Side-chain requirements of a minibinder against a fungal GRF-like zinc ribbon protein

A surface that mixes aliphatic side chains with carboxylates and exposed backbone poses an awkward chemical problem, because a binder must exclude water from the nonpolar parts without leaving the polar groups unpartnered. The site examined here, on a GRF-like zinc ribbon domain-containing protein from Xylariales, was of this kind, and the starting design was a helical minibinder of 88 residues. All of the effects described were judged at the interface of computed structures, and neither structures nor outcomes were measured.

Target sequence: MTLHVSTGTHPRCRACGKQSSREITRSSNRNGNVGRPYFKCHPCDKFIAFDDPRGADPANPECLCGVASRRQVSGRYKAVPRKLHYVCRLGACDFYGEPRDEQGGVVVVAEELIDILARLSII

Starting binder sequence: QEIDPIREFKQFIYILKIFIRWLRNRKDYRKNYSDFMKVIRIIDRQLDKFYKYLMERVGDSEKEKVKELYEGAKRFLKKEAEDFKKKQ

The two are predicted to dock like this:
């Protein structure tokens, strides 16, 4: 696995242009996200992007920026928890990729797989 | 939404297939059969656990379908392991 190395430059918020703050995901978060570094815009109260290699893969669909997206699952408070989807890895566009199963339904990752897939950096 | 055990197992297997094929193609794993097989064994154990769980909960009319899906998934994992070894 290629280690993710921070560039040392925080991304800027798309709404206000200010440099983001780097934070650590707190214990109330599930899906194996506790301890993940991420960037947040405090003035806009907006999550920008995770600062790690989890879910990143060159084979993922490209976001609107032309960069391979990040695979992740929705949080426990969303309408459909653990829904598999793709977002801009950089937080620089509104790309949202939603794969569907053979029956046209959204793909939900079983709770039993979450920790394993997170540990393997798949989500 | 109402939970259908057969649909849940199908989605579980579908997720496993996507991720196993994705792992096979990652640069990190293409060079290291041992690490790929560690992942395969972990996922194989999760498949066995979910299969056992379902067989204890579904009605008799559904057991044959659950077994069919399970056996298909086991064949998939075996084939992916063999293909990974040959394509290194």
């Amino acid at each position: 696995m290629t280690l993710h190395v921070s560039t040392g430059t925080h991304p800027r918020c798309r709404a206000c242009g200010k440099q983001s703050s780097r934070e650590i995901t707190r214990s109330s978060n599930r899906n194996g996200n506790v301890g993940r570094p991420y960037f947040k815009c405090h003035p806009c109260d907006k999550f920008i992007a995770f600062d790690d290699p989890r879910g990143a893969d060159p084979a993922n669909p490209e976001c609107l920026c032309g960069v391979a997206s990040r695979r992740q699952v929705s949080g426990r408070y969303k309408a459909v928890p653990r829904k598999l989807h793709y977002v801009c890895r950089l937080g620089a566009c509104d790309f949202y990729g939603e794969p569907r199963d053979e029956q046209g339904g959204v793909v939900v990752v079983a709770e039993e797989l979450i920790d394993i897939l997170a540990r393997l950096s798949i989500i | 939404q109402e939970i259908d055990p057969i649909r849940e197992f199908k989605q579980f297997i579908y997720i496993l297939k996507i991720f196993i094929r994705w792992l096979r193609n990652r640069k990190d794993y293409r060079k290291n059969y041992s690490d790929f097989m560690k992942v395969i064994r972990i996922i194989d154990r999760q498949l066995d656990k979910f299969y056992k769980y379902l067989m204890e909960r579904v009605g008799d009319s559904e057991k044959e379908k659950v077994k069919e899906l399970y056996e298909g998934a086991k064949r998939f994992l075996k084939k992916e392991a063999e293909d990974f070894k040959k394509k290194q």

The binder's first helix ran along a target loop, from Asp101 to Ala110, and on towards Leu113, Leu117, Ile122 and Asp57. Its second helix lay against Ile116 and Leu120 of a target helix. Each design made one or more swaps in the binder and was compared with the parent sequence, meaning the best one found up to that point.

Gln11Leu was predicted to be harmful. The binder's Gln11 had hydrogen-bonded to the target's Asp101 and to the backbone of Val106 and Val108. Leucine can make no such bonds, which probably explains why the variant could not be placed on the target with confidence.

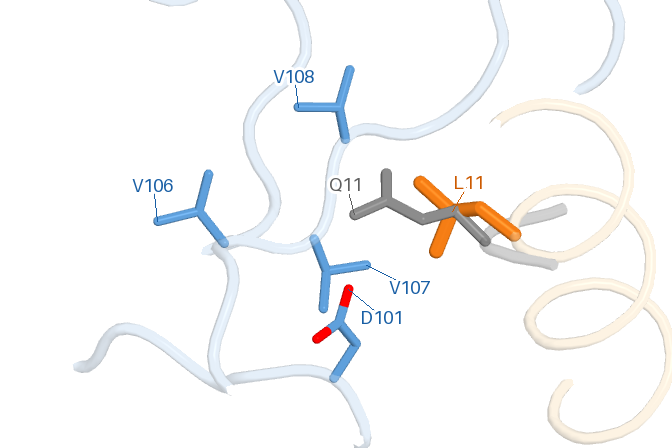
Gln11Leu near the target's Asp101, Val106, Val107 and Val108, with the old side chain in gray, the new one in orange and target residues in blue. Here and below, any dashes link polar atoms that lie close in one sampled model; some don't hold up in repeat predictions, and the text doesn't count them.

With Phe12Ile+Ile15Tyr, the modelled interaction got weaker. Phe12 had rested on the target's Ala110 and Leu113, and Ile15 on Val107 and Val109. The new binding geometry was uncertain, so either the loss of a flat ring at 12 or the arrival of a bulky phenol at 15 could have spoiled this nonpolar fit.

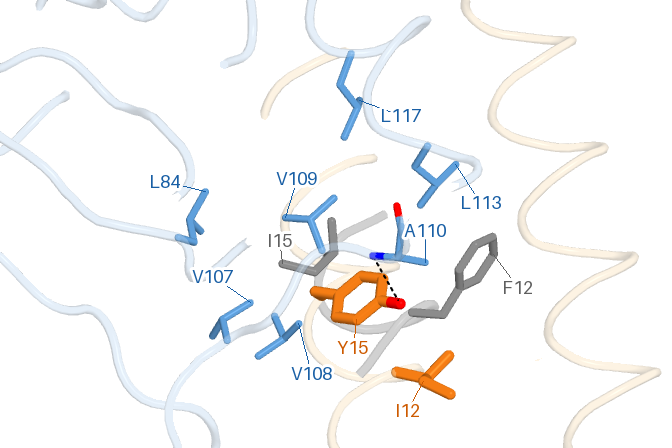
Phe12Ile+Ile15Tyr, with target residues including Val107, Val109, Ala110 and Leu113.

Predicted affinity fell with Phe19Asp+Trp22Leu, and no reliable arrangement emerged. Phe19 had covered the target's Leu117 and Ile122, while Trp22 had hydrogen-bonded to Asp57 and leaned on Arg71 and Ile122. A carboxylate is costly to bury among aliphatic groups, and leucine offers Asp57 no donor, so both swaps were plausible causes.

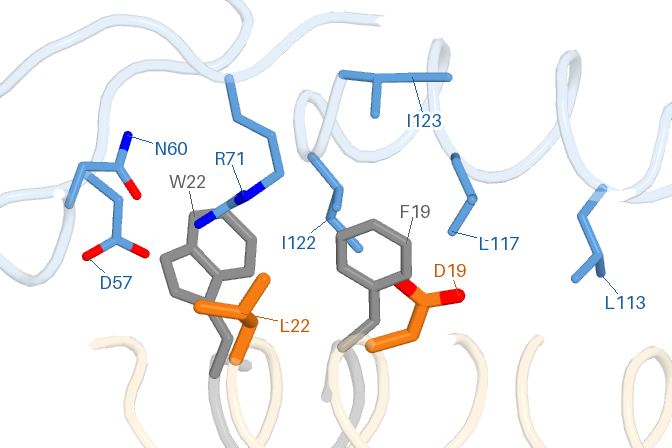
Phe19Asp+Trp22Leu, with target residues including Asp57, Arg71, Leu117 and Ile122.

Trp22Lys+Ile42Trp also weakened the modelled interaction and left the pose in doubt. Lysine might pair with the target's Asp57, but it lacks a ring for packing and would bring positive charge near Arg71. On the second helix, tryptophan may have been too large for the place where Ile42 had met the target's Ile116.

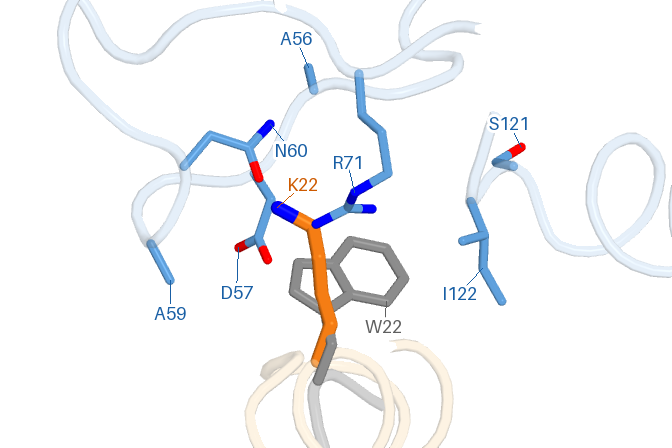
Trp22Lys laid onto the parent's pose, near the target's Asp57, Arg71 and Ile122.

Phe12Leu+Tyr14Asp was predicted to be harmful, again without a trustworthy complex. The swaps removed the rings that had lain against the target's Ala110, Leu113 and Val107. Aspartate at 14 would also put negative charge near the acidic Asp101 and Glu102, although its effect could not be separated from that of the leucine.

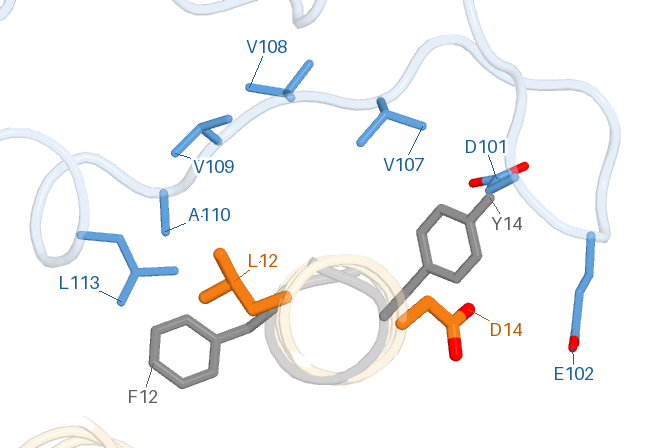
Phe12Leu+Tyr14Asp laid onto the parent's pose, with target residues including Glu102, Val107, Ala110 and Leu113.

For Gln11Leu+Phe50Ala, predicted affinity dropped and the binder's placement was unresolved. Phe50 had only grazed the target's Glu112, whereas Gln11Leu had already been damaging alone, so the result said little about the alanine. None of the swaps so far was retained.

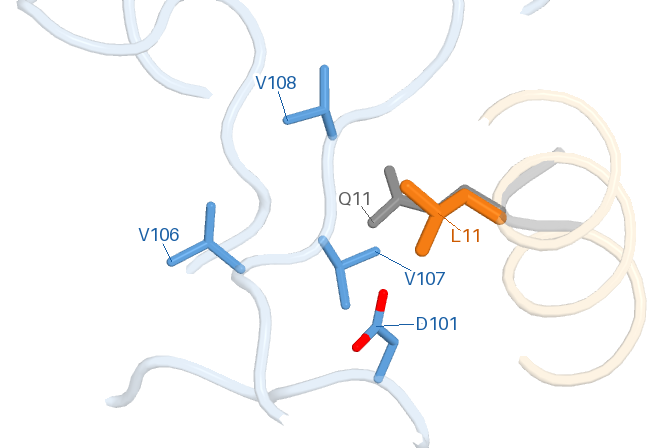
Gln11Leu laid onto the parent's pose, beside the target's Asp101, Val106, Val107 and Val108.

Tyr53Lys made the modelled interaction much stronger. Tyr53, on the second helix, had no lasting contact with the target, but the lysine formed a salt bridge with Glu112, whose carboxylate had lacked a charged partner on the binder. Elsewhere, the binder's Lys10 paired with Glu102 and Phe19 reached Ile116, suggesting that the whole binder had settled more closely. This design became the parent sequence.

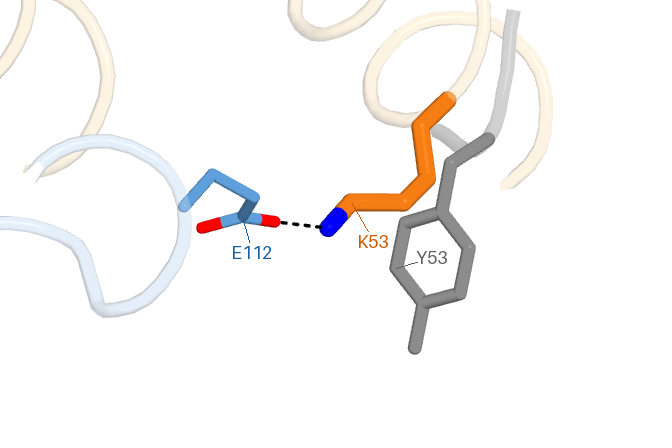
Tyr53Lys and the target's Glu112.

Trp22His+Phe50Lys was predicted to be helpful and was carried forward. In the parent, Trp22 had packed against the target's Asp57, Leu120 and Ile122. The smaller histidine gave up Leu120 but hydrogen-bonded to Asp57 and Arg71, as suits a ring that can both donate and accept. Lys50 replaced a marginal phenylalanine contact with a salt bridge to Glu112, taking over that role from Lys53. The binder's Phe12 also came to rest on Glu112, and Arg26 bonded to the backbone of Leu120. The gain could not be assigned to either swap alone.

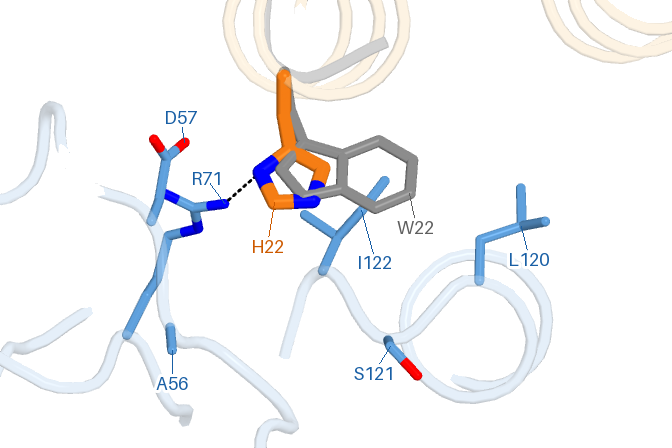
Trp22His, with target residues including Asp57, Arg71, Leu120 and Ile122.

Lys10Arg left predicted affinity about unchanged and was not kept. The lysine's salt bridge to the target's Glu102 gave way to a glancing approach to Glu102 and Gln103. That particular bridge therefore seemed to matter little, at least while the positive charge remained.

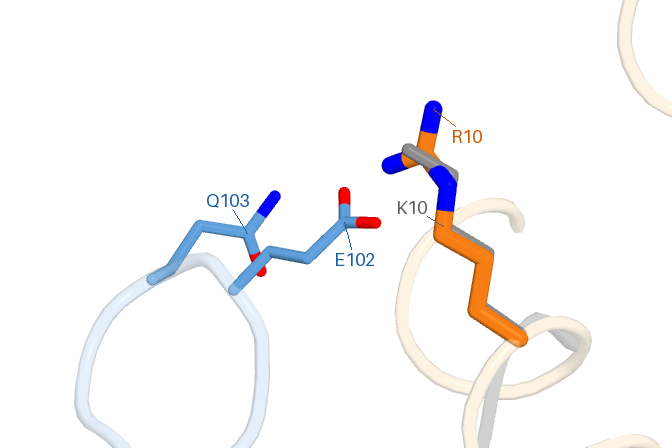
Lys10Arg beside the target's Glu102 and Gln103.

With Val39Leu, predicted affinity fell sharply, and the parent stood. Valine had packed against the target's Leu120, and leucine reached Ile116 as well, but the binder's Gln46 lost its own contact with Ile116. The longer side chain may have wedged the second helix away from the target, although these contacts only partly explained so large a loss.

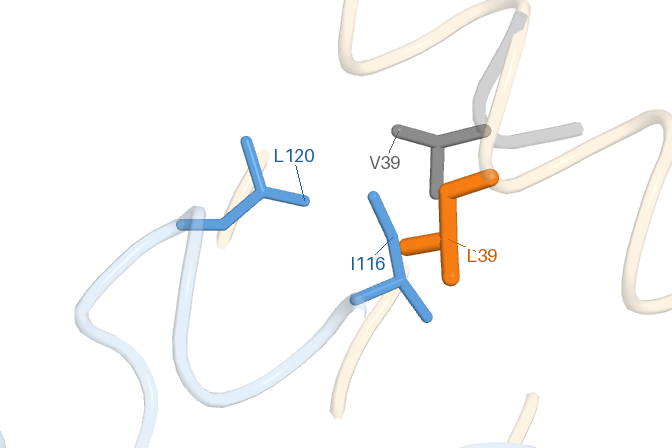
Val39Leu near the target's Ile116 and Leu120, with the parent binder laid onto the new pose.

Phe19Ile+Gln46Lys strengthened the modelled interaction and gave the next parent sequence. Phe19 had spread across the target's Ile116, Leu117, Leu120 and Ile122, whereas isoleucine kept only Leu117 and Ile122, and the binder's Ile15 now also reached Leu117. At 46, packing on Leu113 and Ile116 was exchanged for a hydrogen bond to the backbone of Glu112, while His22 lost its bond to Arg71. A more compact nonpolar fit or extra positive charge near Glu112 could each have helped.

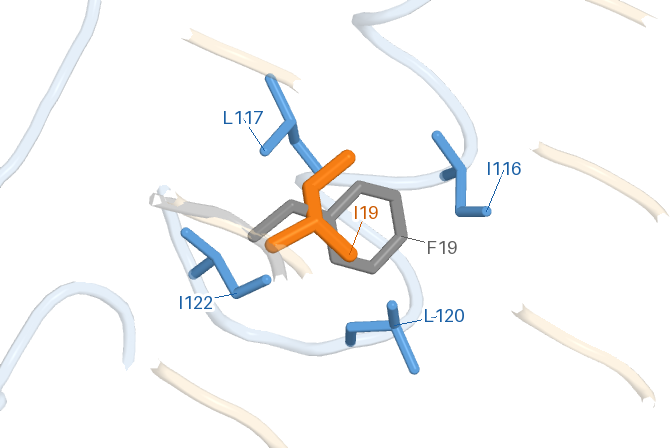
Phe19Ile with the target's Ile116, Leu117, Leu120 and Ile122.

Arg26His was predicted to be harmless, but brought no gain and was set aside. Arg26, in a binder loop, had hydrogen-bonded to the backbone of the target's Leu120, and the shorter histidine made no persistent contact. His22 left Asp57 and bonded to that backbone instead, which may have compensated.

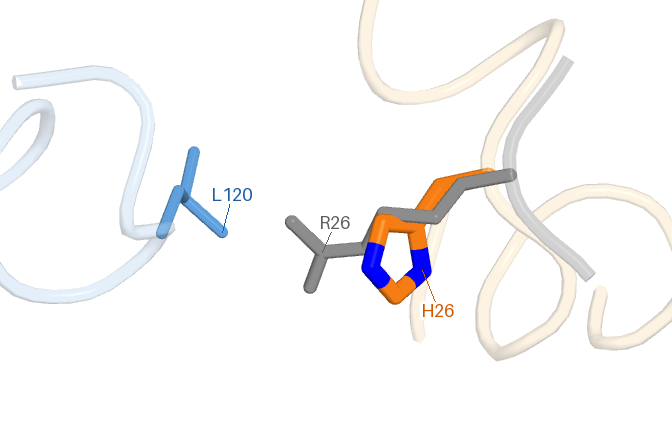
Arg26His near the target's Leu120.

The modelled interaction held roughly steady with Arg7Asp+Leu16Val, and the parent was kept. Arg7 had formed a salt bridge with the target's Asp101 and a hydrogen bond with Gln103, while aspartate merely rested on Gln103. Valine at 16 lost the leucine's contact with Leu113. Tolerance of even a charge reversal suggested that these interactions were peripheral.

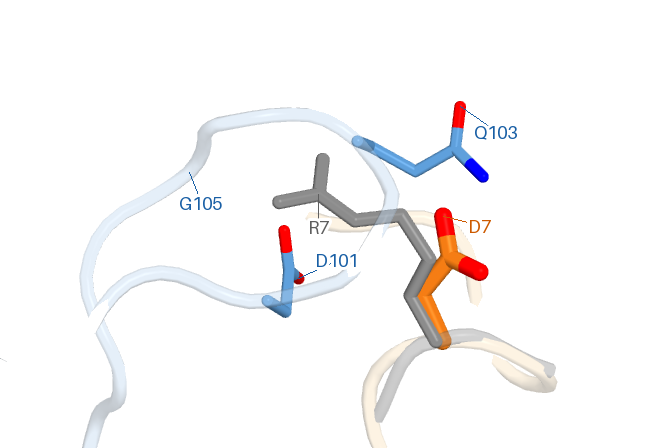
Arg7Asp with the target's Asp101, Gln103 and Gly105.

Gln1Asn had no appreciable effect on predicted affinity and was not adopted. Neither amide engaged the target steadily from the binder's amino terminus.

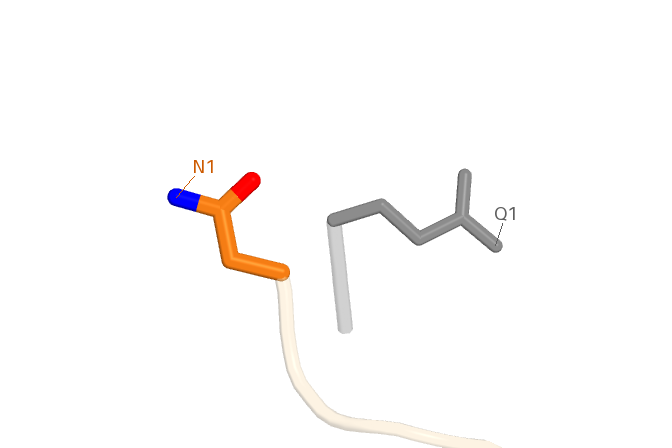
Gln1Asn, with the parent binder laid onto the new pose and no target residue close enough to be drawn.

Gln11Ile+Leu16Lys was predicted to be very harmful and was discarded. Isoleucine only brushed the target loop, forfeiting the glutamine's hydrogen bonds to Asp101, Val106 and Val108, and lysine did not maintain the contact with Leu113. The damage spread, as the binder's Arg7 lost its bond to Gln103, Phe12 left Ala110 and Val39 left Leu120. The earlier results for Gln11Leu and for valine at 16 pointed towards position 11, although a charge at 16 may have added to the cost.

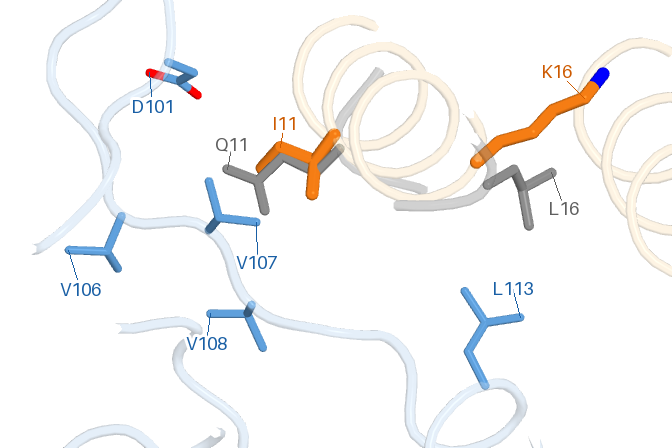
Gln11Ile+Leu16Lys with the target's Asp101, Val106, Val107, Val108 and Leu113.

With Gln1Asn+Ile42Phe, the modelled interaction was neither clearly stronger nor weaker, so the parent remained. Position 1 again stayed clear of the target. Phenylalanine packed on the target's Ile116 as isoleucine had, although the binder's Lys46 lost its backbone bond to Glu112. Position 42 thus appeared to have room for a modest aromatic ring.

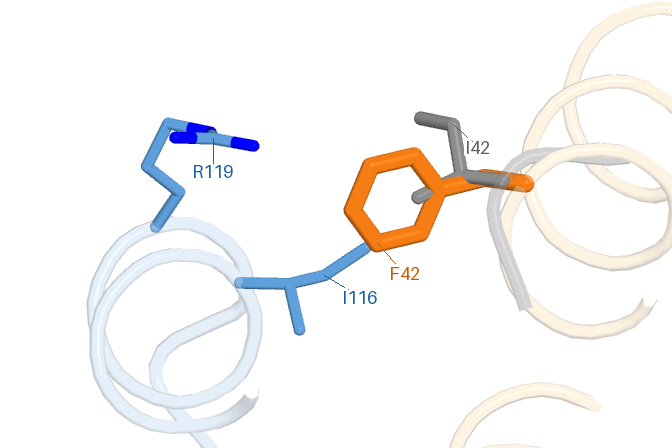
Ile42Phe beside the target's Ile116 and Arg119.

Ile18Leu+Lys49Glu was predicted to be neutral and was not taken forward. Ile18 had made only faint contact with the target's Arg71, Leu84 and Ile122, and leucine settled against Arg71 without evident benefit. Position 49 had no regular partner with either charge.

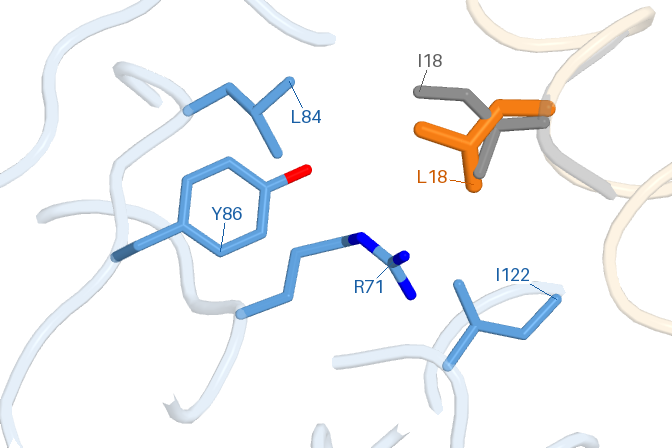
Ile18Leu with the target's Arg71, Leu84, Tyr86 and Ile122.

The best design overall combined Phe19Ile+Trp22His+Gln46Lys+Phe50Lys+Tyr53Lys. Its interface was modelled with confidence, and its predicted affinity was far higher than that of the starting design.

Final binder sequence: QEIDPIREFKQFIYILKIIIRHLRNRKDYRKNYSDFMKVIRIIDRKLDKKYKKLMERVGDSEKEKVKELYEGAKRFLKKEAEDFKKKQ

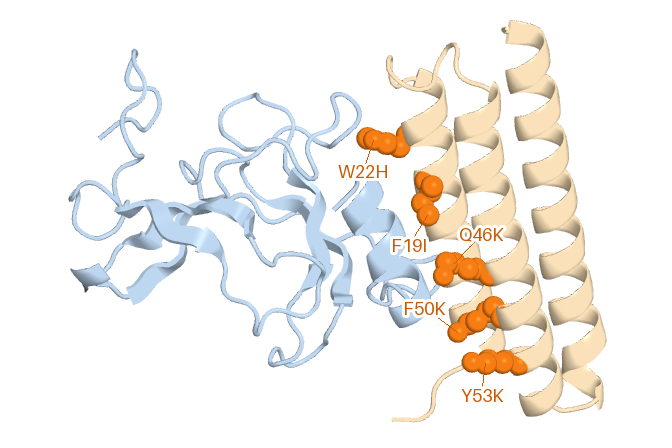
The whole final complex, with the target in pale blue, the binder in pale orange and the side chains that differ from the start as orange spheres.

Taken together, the predictions favored a nonpolar centre held between specific polar contacts. On the first helix, they favored glutamine at 11, whose amide could satisfy the target's Asp101 and the backbone of Val106 and Val108. Beside it, Phe12, Tyr14, Ile15 and Ile19 covered the target's hydrophobic stretch from Val107 to Ile122, and histidine at 22 offered a compact polar ring to Asp57, though these positions were tested only in pairs of swaps. On the second helix, the predictions favored small valine at 39 against Leu120, isoleucine or phenylalanine at 42 against Ile116, and lysines at 46, 50 and 53 facing the region of Glu112, with the clearest evidence for 53. Positions 1, 7, 10, 18, 26 and 49 tolerated the swaps tried. The changes most clearly to be avoided were an aliphatic residue at 11 and leucine's added bulk at 39, and, less certainly, the loss of the ring at 12 or a charge at the nonpolar positions 14, 16 and 19.